Biochemist: The target is toxin ParE1 from Caulobacter: MKPYRLSRRAKADLDDIWTYSEQRWGVEQAADYARELQATIEMIAEHPGMGQPDENLRAGYRRCASGSHVVFYRVGVRVEIIRVLHQSMNARAHLG

The starting nanobody, numbered sequentially along its chain, is: EVQLVESGGGLVQAGGSLRLSCVASGIGANLKTAAWYRQPPGNERDWVATIIPKNTYYADSVKGRFTVSRDNAKNTLYLQMNSLEPEDTATYYCWDHLRKIWGQGTLVTVSS

Predicted starting complex, target first:
């Protein structure tokens, strides 16, 4: 059993980030960026208190920046990765 | 292979400061996502601080007193420790998250 769970939307977010990054900067830079995002998610799972509380967005949510993206998650029985959104996006509009 | 070597540990009085270094060496050495952990005598290894490309994160017990930083040209991770307390006494370890490797540790002793 993995130490965390990716929501359906978070999986799609990661796929979209890959597609955009690969087209924009090529496969090597996209892979490097994806590895760093994955490493951030793994560190969140190991240390759920690492990110900042985001109670104004939604009760129990936390956020942790990684590169140009923000990982939104909550802590339950396991860490659940809710969304991975670009830092310029309106999180409230995209969590709805 | 990549190796991590910590240094800078020693004996310091409470209220003092100390700077730890972790040098990564070997082909492909690159400390991008990395962390400091510490193991107090007789206890488990505890997380201290994490550095990722654009952000740093700290355990509550060290926030405001410790600063993690990186010199990419030297493949070196630093931990600046200020306002040290006896509770900070531990062996400090560097962690390379991408490669899943530990350094050998450097001992910090804070006397009252």
């Amino acid at each position: 059993m993995k130490p965390y769970r990716l929501s359906r939307r978070a999986k799609a977010d990661l796929d979209d980030i890959w597609t955009y990054s690969e087209q924009r900067w090529g496969v090597e830079q996209a892979a490097d960026y994806a590895r760093e995002l994955q490493a951030t998610i793994e560190m969140i799972a190991e240390h759920p208190g690492m990110g900042q509380p985001d109670e104004n967005l939604r009760a129990g949510y936390r956020r942790c920046a990684s590169g140009s993206h923000v990982v939104f998650y909550r802590v339950g029985v396991r860490v659940e990765i809710i969304r991975v959104l670009h830092q310029s996006m309106n999180a409230r509009a995209h969590l709805g | 292979e990549v190796q991590l070597v910590e240094s800078g540990g020693g004996l310091v009085q409470a209220g003092g400061s100390l700077r730890l270094s972790c040098v990564a060496s070997g082909i492909g050495a690159n400390l991008k996502t990395a962390a400091w952990y510490r193991q107090p005598p007789g206890n488990e290894r505890d997380w201290v601080a994490t550095i990722i490309p654009k952000n740093t994160y700290y355990a509550d017990s060290v926030k405001g007193r410790f600063t993690v930083s990186r010199d990419n040209a030297k493949n070196t991770l630093y931990l600046q420790m200020n306002s040290l307390e006896p509770e900070d006494t531990a062996t400090y370890y560097c962690w390379d998250h991408l490669r899943k490797i530990w350094g050998q540790g450097t001992l910090v002793t804070v006397s009252s």

Structural biologist: The structures here are models, so every effect on binding is a prediction rather than a measurement.

Biochemist: What does Asn55→Ser + Tyr57→Gln do in the binder's CDR2?

Structural biologist: Asn55 grazes the target's Ala65 and Ser66, while Tyr57 lies against target Met50 and Cys64 and hydrogen-bonds to the Ala65 backbone. The design ranks worse. Ser55 only brushes Ala65, and Gln57 keeps just Met50, although binder Leu98 gains contact with Arg35. Losing the ring's packing and hydrogen bond may be the cost.

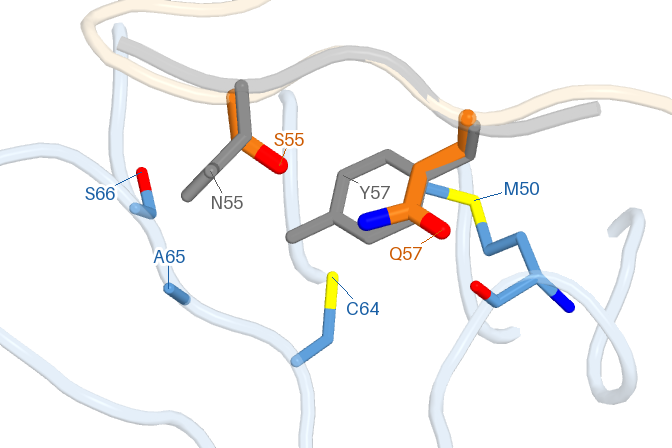
Asn55→Ser + Tyr57→Gln near target Met50, Cys64, Ala65 and Ser66, with old side chains gray, new ones orange and target residues blue. The close-ups each come from a single predicted structure, whose polar contacts are dashed; the discussion ignores those that don't recur across predictions.

Biochemist: And Thr33→Ser, in CDR1?

Structural biologist: Thr33 rests on the target's helical Ala39. Predicted affinity decreases. Serine barely reaches Ala39 and Met43, suggesting that threonine's methyl group helps cover this nonpolar patch.

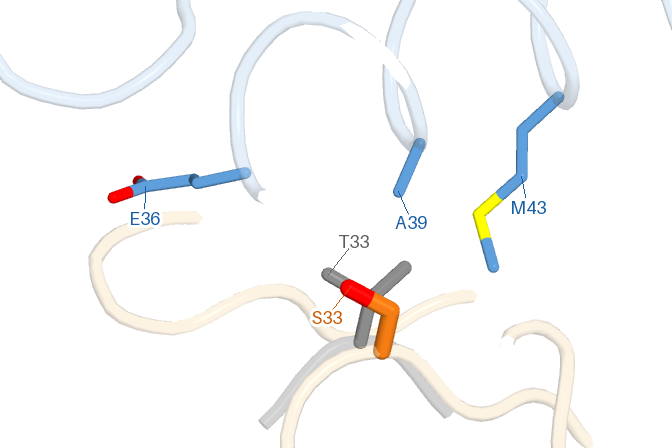
Thr33→Ser beside target Glu36, Ala39 and Met43.

Biochemist: What about Tyr57→Leu + His97→Phe?

Structural biologist: Tyr57 holds the patch around target Cys64; His97, in CDR3, covers target Ala39 and Met43 and hydrogen-bonds to Glu42. This pair ranks lower, with no reliable binding pose. Neither new side chain can hydrogen-bond, which could matter at either site.

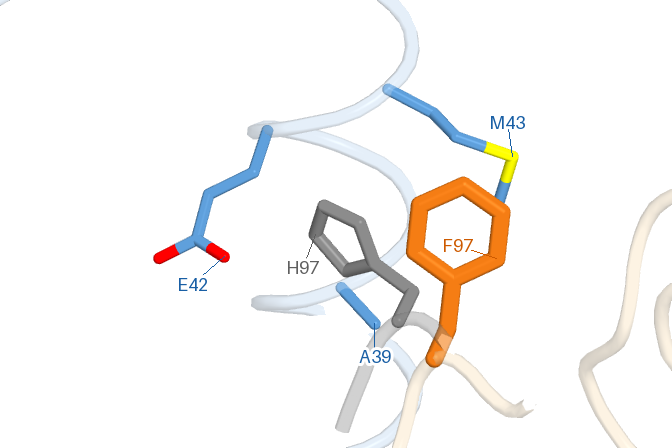
His97→Phe beside target Ala39, Glu42 and Met43.

Biochemist: How does Ile52→Tyr + Leu98→Tyr fare?

Structural biologist: Ile52, in CDR2, touches target Ser66, and Leu98, in CDR3, skims Arg35 and Ala39. Predicted binding is greatly reduced. The binder cannot be placed with confidence; crowding by either ring is only a guess.

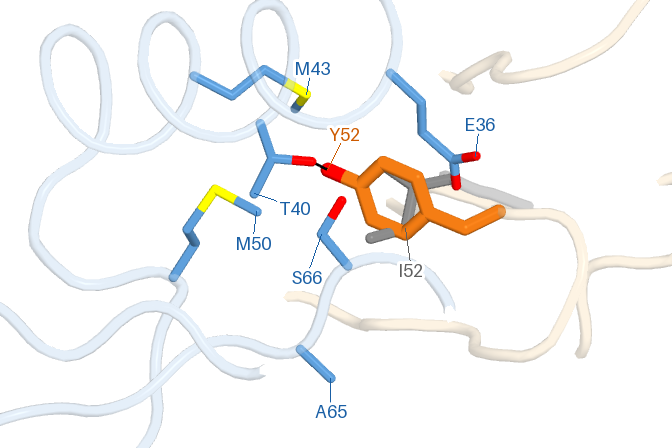
Ile52→Tyr among target Glu36, Thr40, Met43 and Ser66.

Biochemist: And Ile52→Met + Tyr57→His?

Structural biologist: Ile52 sits against target Ser66, and Tyr57 against Met50 and Cys64, bonded to the Ala65 backbone. The design ranks better and becomes the reference. Met52 reaches target Thr40. His57 preserves tyrosine's contacts and adds packing on Ala65, while binder Asn55 settles against Ser66 and hydrogen-bonds to the Gly67 backbone. The smaller ring may let CDR2 sit closer, though the two changes aren't separated here.

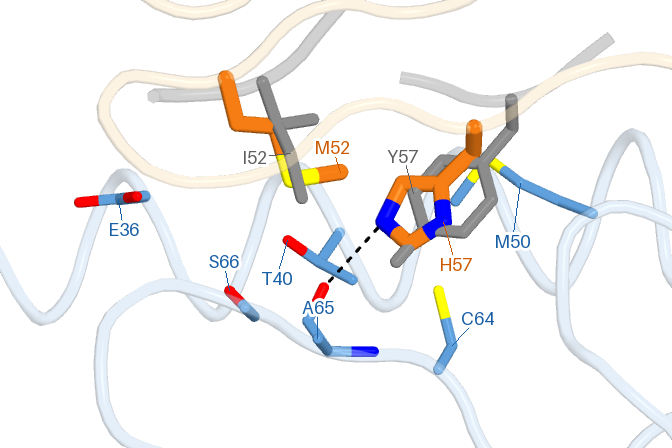
Ile52→Met + Tyr57→His near target Thr40, Met50, Cys64, Ala65 and Ser66.

Biochemist: From there, what does Asn55→Ser + Leu98→Pro do?

Structural biologist: Asn55 now lies along target Ala65 and Ser66 and bonds to Gly67; Leu98 still only grazes Arg35 and Ala39. The pair is expected to hurt badly. No dependable pose emerges. Serine may be too short for that hydrogen bond, or proline may distort CDR3.

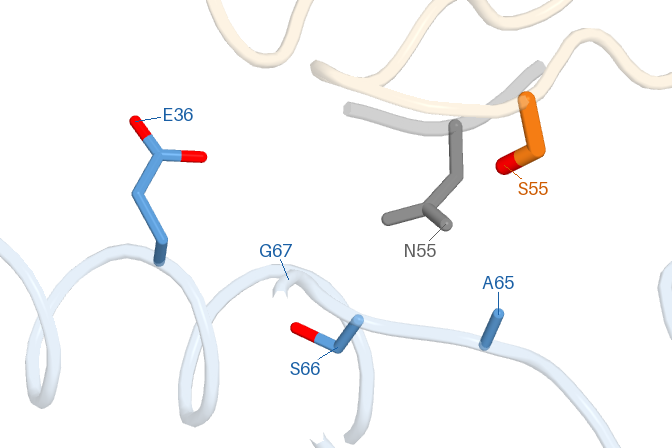
Asn55→Ser beside target Ala65, Ser66 and Gly67.

Biochemist: What about Asn55→His + Lys100→Gly?

Structural biologist: Asn55 contacts the target's Ala65–Gly67 stretch, and Lys100, in CDR3, forms a salt bridge with target Glu42. This ranks far lower. His55 keeps asparagine's contacts and also packs against Gly67, but Gly100 has no stable partner. Binder Met52 gains target Met50, while His57 loses its packing on Ala65. I suspect the missing salt bridge, without being able to exclude His55.

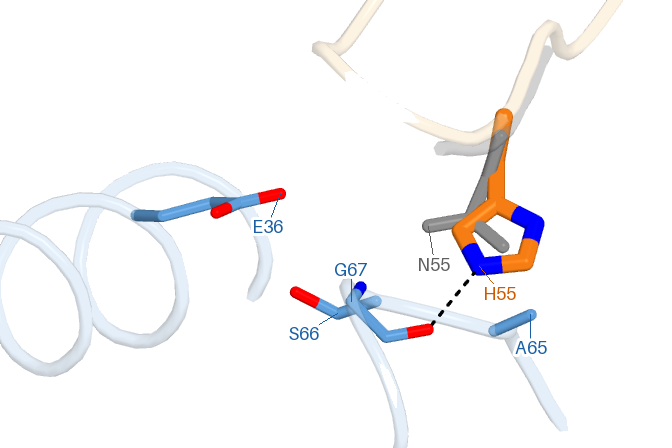
Asn55→His beside target Ala65, Ser66 and Gly67.

Biochemist: And Pro53→Gly + Lys54→Asn, in CDR2?

Structural biologist: Pro53 leans on target Glu36; Lys54 touches Gly67 and hydrogen-bonds to Ser68. Predicted affinity falls. Neither replacement holds a contact, and binder Asn55 slips off Ser66. The loop probably loses both rigidity and reach.

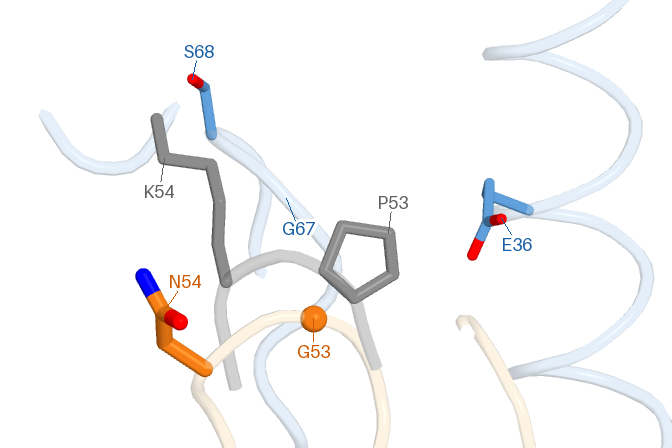
Pro53→Gly + Lys54→Asn near target Glu36, Gly67 and Ser68.

Biochemist: What happens with Lys54→Glu + Asn55→Thr?

Structural biologist: Between them, the old residues span target Ala65 through Ser68, with hydrogen bonds to Gly67 and Ser68. The design ranks much worse, and its pose is uncertain. Glutamate might be repelled by nearby target Glu36, and threonine might miss the Gly67 backbone.

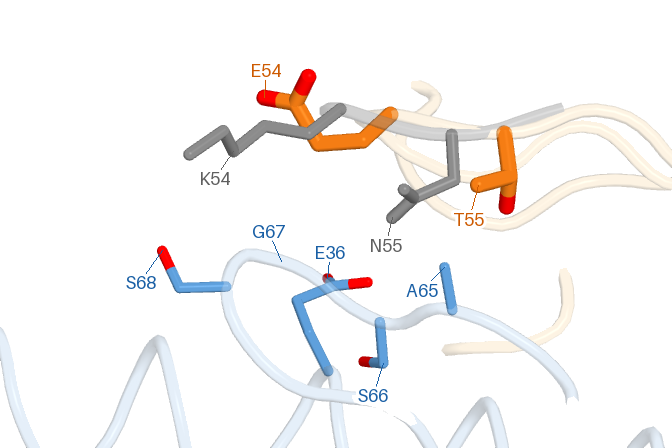
Lys54→Glu + Asn55→Thr near target Glu36, Ser66, Gly67 and Ser68.

Biochemist: How about Leu98→Asp alone?

Structural biologist: Leu98 makes only glancing contact with target Arg35 and Ala39. Predicted binding is improved, so this is the new reference. Asp98 has no steady partner, so contacts don't explain the gain. Removing an exposed hydrophobic group, or adding negative charge near Arg35, might contribute.

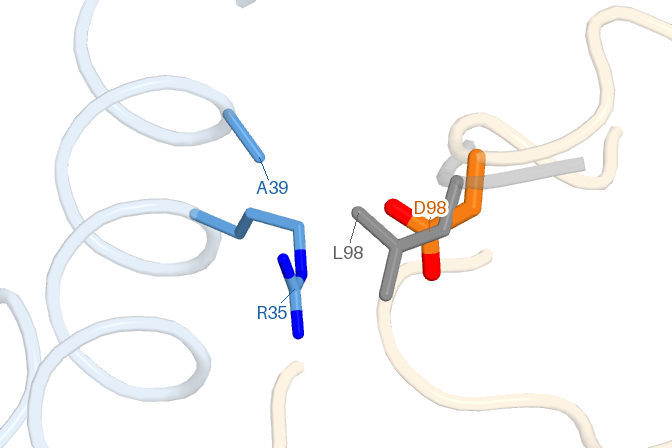
Leu98→Asp near target Arg35 and Ala39.

Biochemist: And Met52→Leu?

Structural biologist: Met52 rests against target Thr40. The design ranks higher, and the change is carried forward. Leu52 contacts Ser66 instead, and binder Thr50 gains packing against target Met50. A shorter, less flexible hydrophobic side chain may seat CDR2 more snugly.

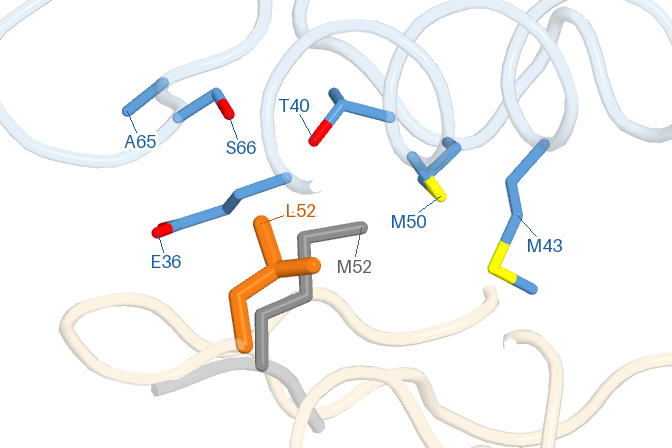
Met52→Leu among target Thr40, Met50 and Ser66.

Biochemist: What does Gly28→Asn + Thr33→Val do in CDR1?

Structural biologist: Gly28 has no lasting contact, and Thr33 sits on target Ala39. Together they are expected to help, and both join the reference. Asn28 also lacks a partner, and Val33 stays on Ala39. Swapping a hydroxyl for a methyl plausibly suits that nonpolar spot, consistent with the serine result, but Asn28 could contribute too.

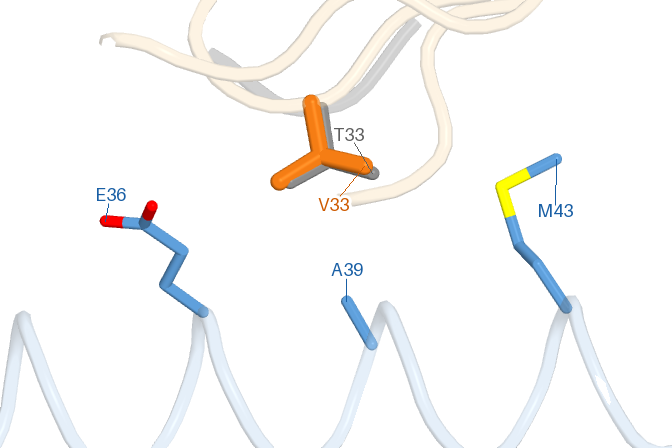
Thr33→Val beside target Glu36, Ala39 and Met43.

Biochemist: What about His57→Leu?

Structural biologist: His57 nestles against target Met50, Cys64 and Ala65, hydrogen-bonding to the Ala65 backbone. Predicted affinity decreases sharply, and no trustworthy pose remains. Leucine offers neither a flat ring nor a polar group, so hydrophobicity alone seems insufficient.

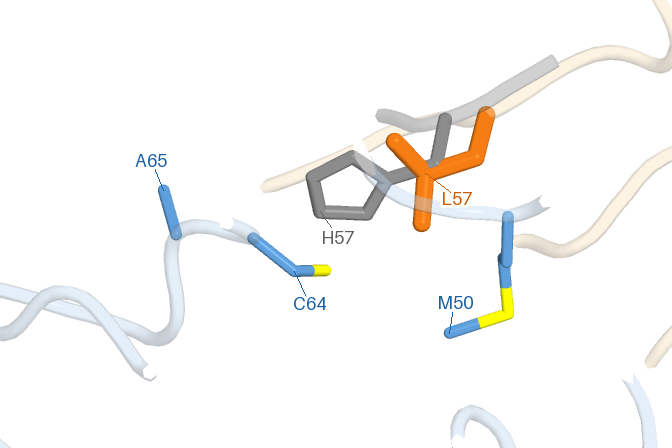
His57→Leu beside target Met50, Cys64 and Ala65.

Biochemist: And Lys32→Tyr + His57→Val?

Structural biologist: Binder Lys32, in CDR1, now forms a salt bridge with target Asp32, and His57 occupies the Met50–Cys64–Ala65 patch. This ranks far worse. Tyr32 lies against target Arg35, and Val57 retains only Met50. CDR2 shifts its contacts toward the helix: Leu52 trades Ser66 for Glu36 and Ala39, Lys54's backbone bonds to Glu36, and Asn55 loses its packing on Ala65 and Ser66. The new contacts apparently cannot replace the salt bridge and the grip on the strand.

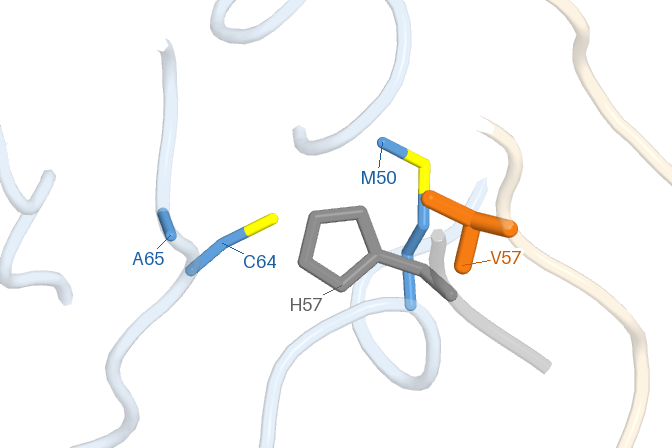
His57→Val beside target Met50, Cys64 and Ala65.

Biochemist: What does His57→Tyr, restoring the starting residue, do?

Structural biologist: Histidine has that same patch and its bond to the target's Ala65 backbone. Predicted binding is strongly reduced. Tyrosine keeps Met50, Cys64 and the hydrogen bond but loses the Ala65 packing. Binder Leu52 and Asn55 both come off Ser66, with Leu52 moving to Thr40. The larger ring probably holds the loop away from the strand.

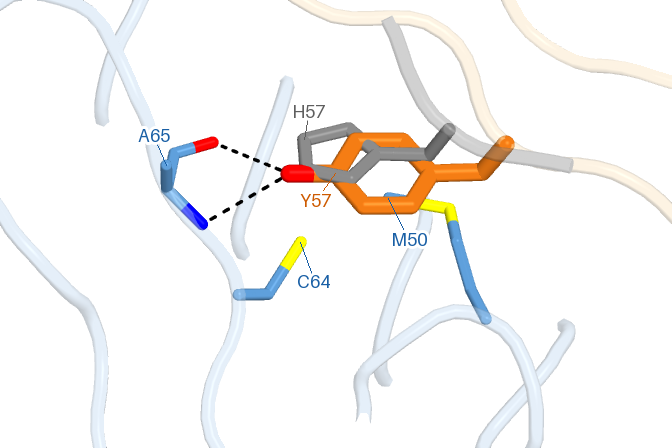
His57→Tyr beside target Met50, Cys64 and Ala65.

Biochemist: And Lys32→Leu?

Structural biologist: The binder's lysine pairs with target Asp32. The design ranks much lower. Leu32 touches target Arg35, and the binder adopts a different pose, suggesting that the charge pair helps set its orientation.

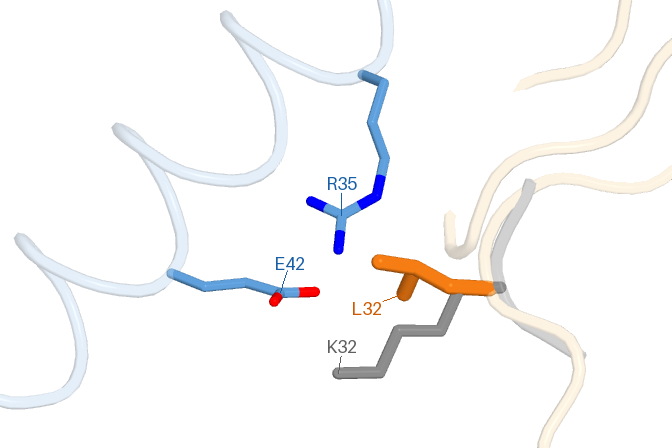
Lys32→Leu near target Arg35 and Glu42, with the old binder superimposed on the new pose.

Biochemist: Which design is best overall?

Structural biologist: The one carrying Gly28→Asn + Thr33→Val + Ile52→Leu + Tyr57→His + Leu98→Asp. It ranks far better than the start and has a confidently predicted interface.

Its sequence is: EVQLVESGGGLVQAGGSLRLSCVASGINANLKVAAWYRQPPGNERDWVATILPKNTHYADSVKGRFTVSRDNAKNTLYLQMNSLEPEDTATYYCWDHDRKIWGQGTLVTVSS

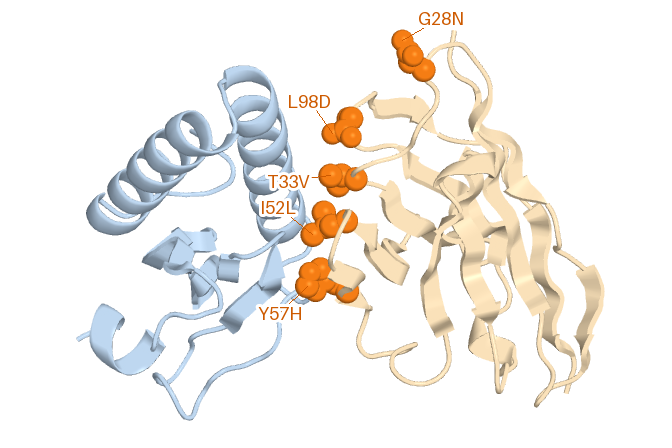
The whole final complex, with the target pale blue, the binder pale orange and side chains that differ from the start as orange spheres.

Biochemist: So what does this target want from a binder?

Structural biologist: Along the target's Cys64–Ser66 strand and the following loop, the predictions favor a close-fitting CDR2. That means a compact, hydrogen-bonding ring, histidine, at binder position 57, leucine at 52 against Ser66, and Asn55 bonded to the Gly67 backbone. Pro53 and Lys54 look worth keeping, though they are only changed in pairs.

Along the target's helix, they favor a positive binder residue 32 facing Asp32, a small branched side chain such as Val33 on Ala39, and His97 covering Ala39 and Met43 while bonding to Glu42. Peripheral binder position 98 does better as aspartate than leucine. Binder Tyr37, Trp47 and Thr50 cover target His47, Met50 and Met43 between them, but are never varied.

The predictions disfavor aliphatic side chains or the larger tyrosine at binder position 57, serine at 33, and loss of the charge at 32. More tentatively, avoid tyrosine at 52, shortening Asn55, or removing Lys100, although its salt bridge is not among the final model's contacts.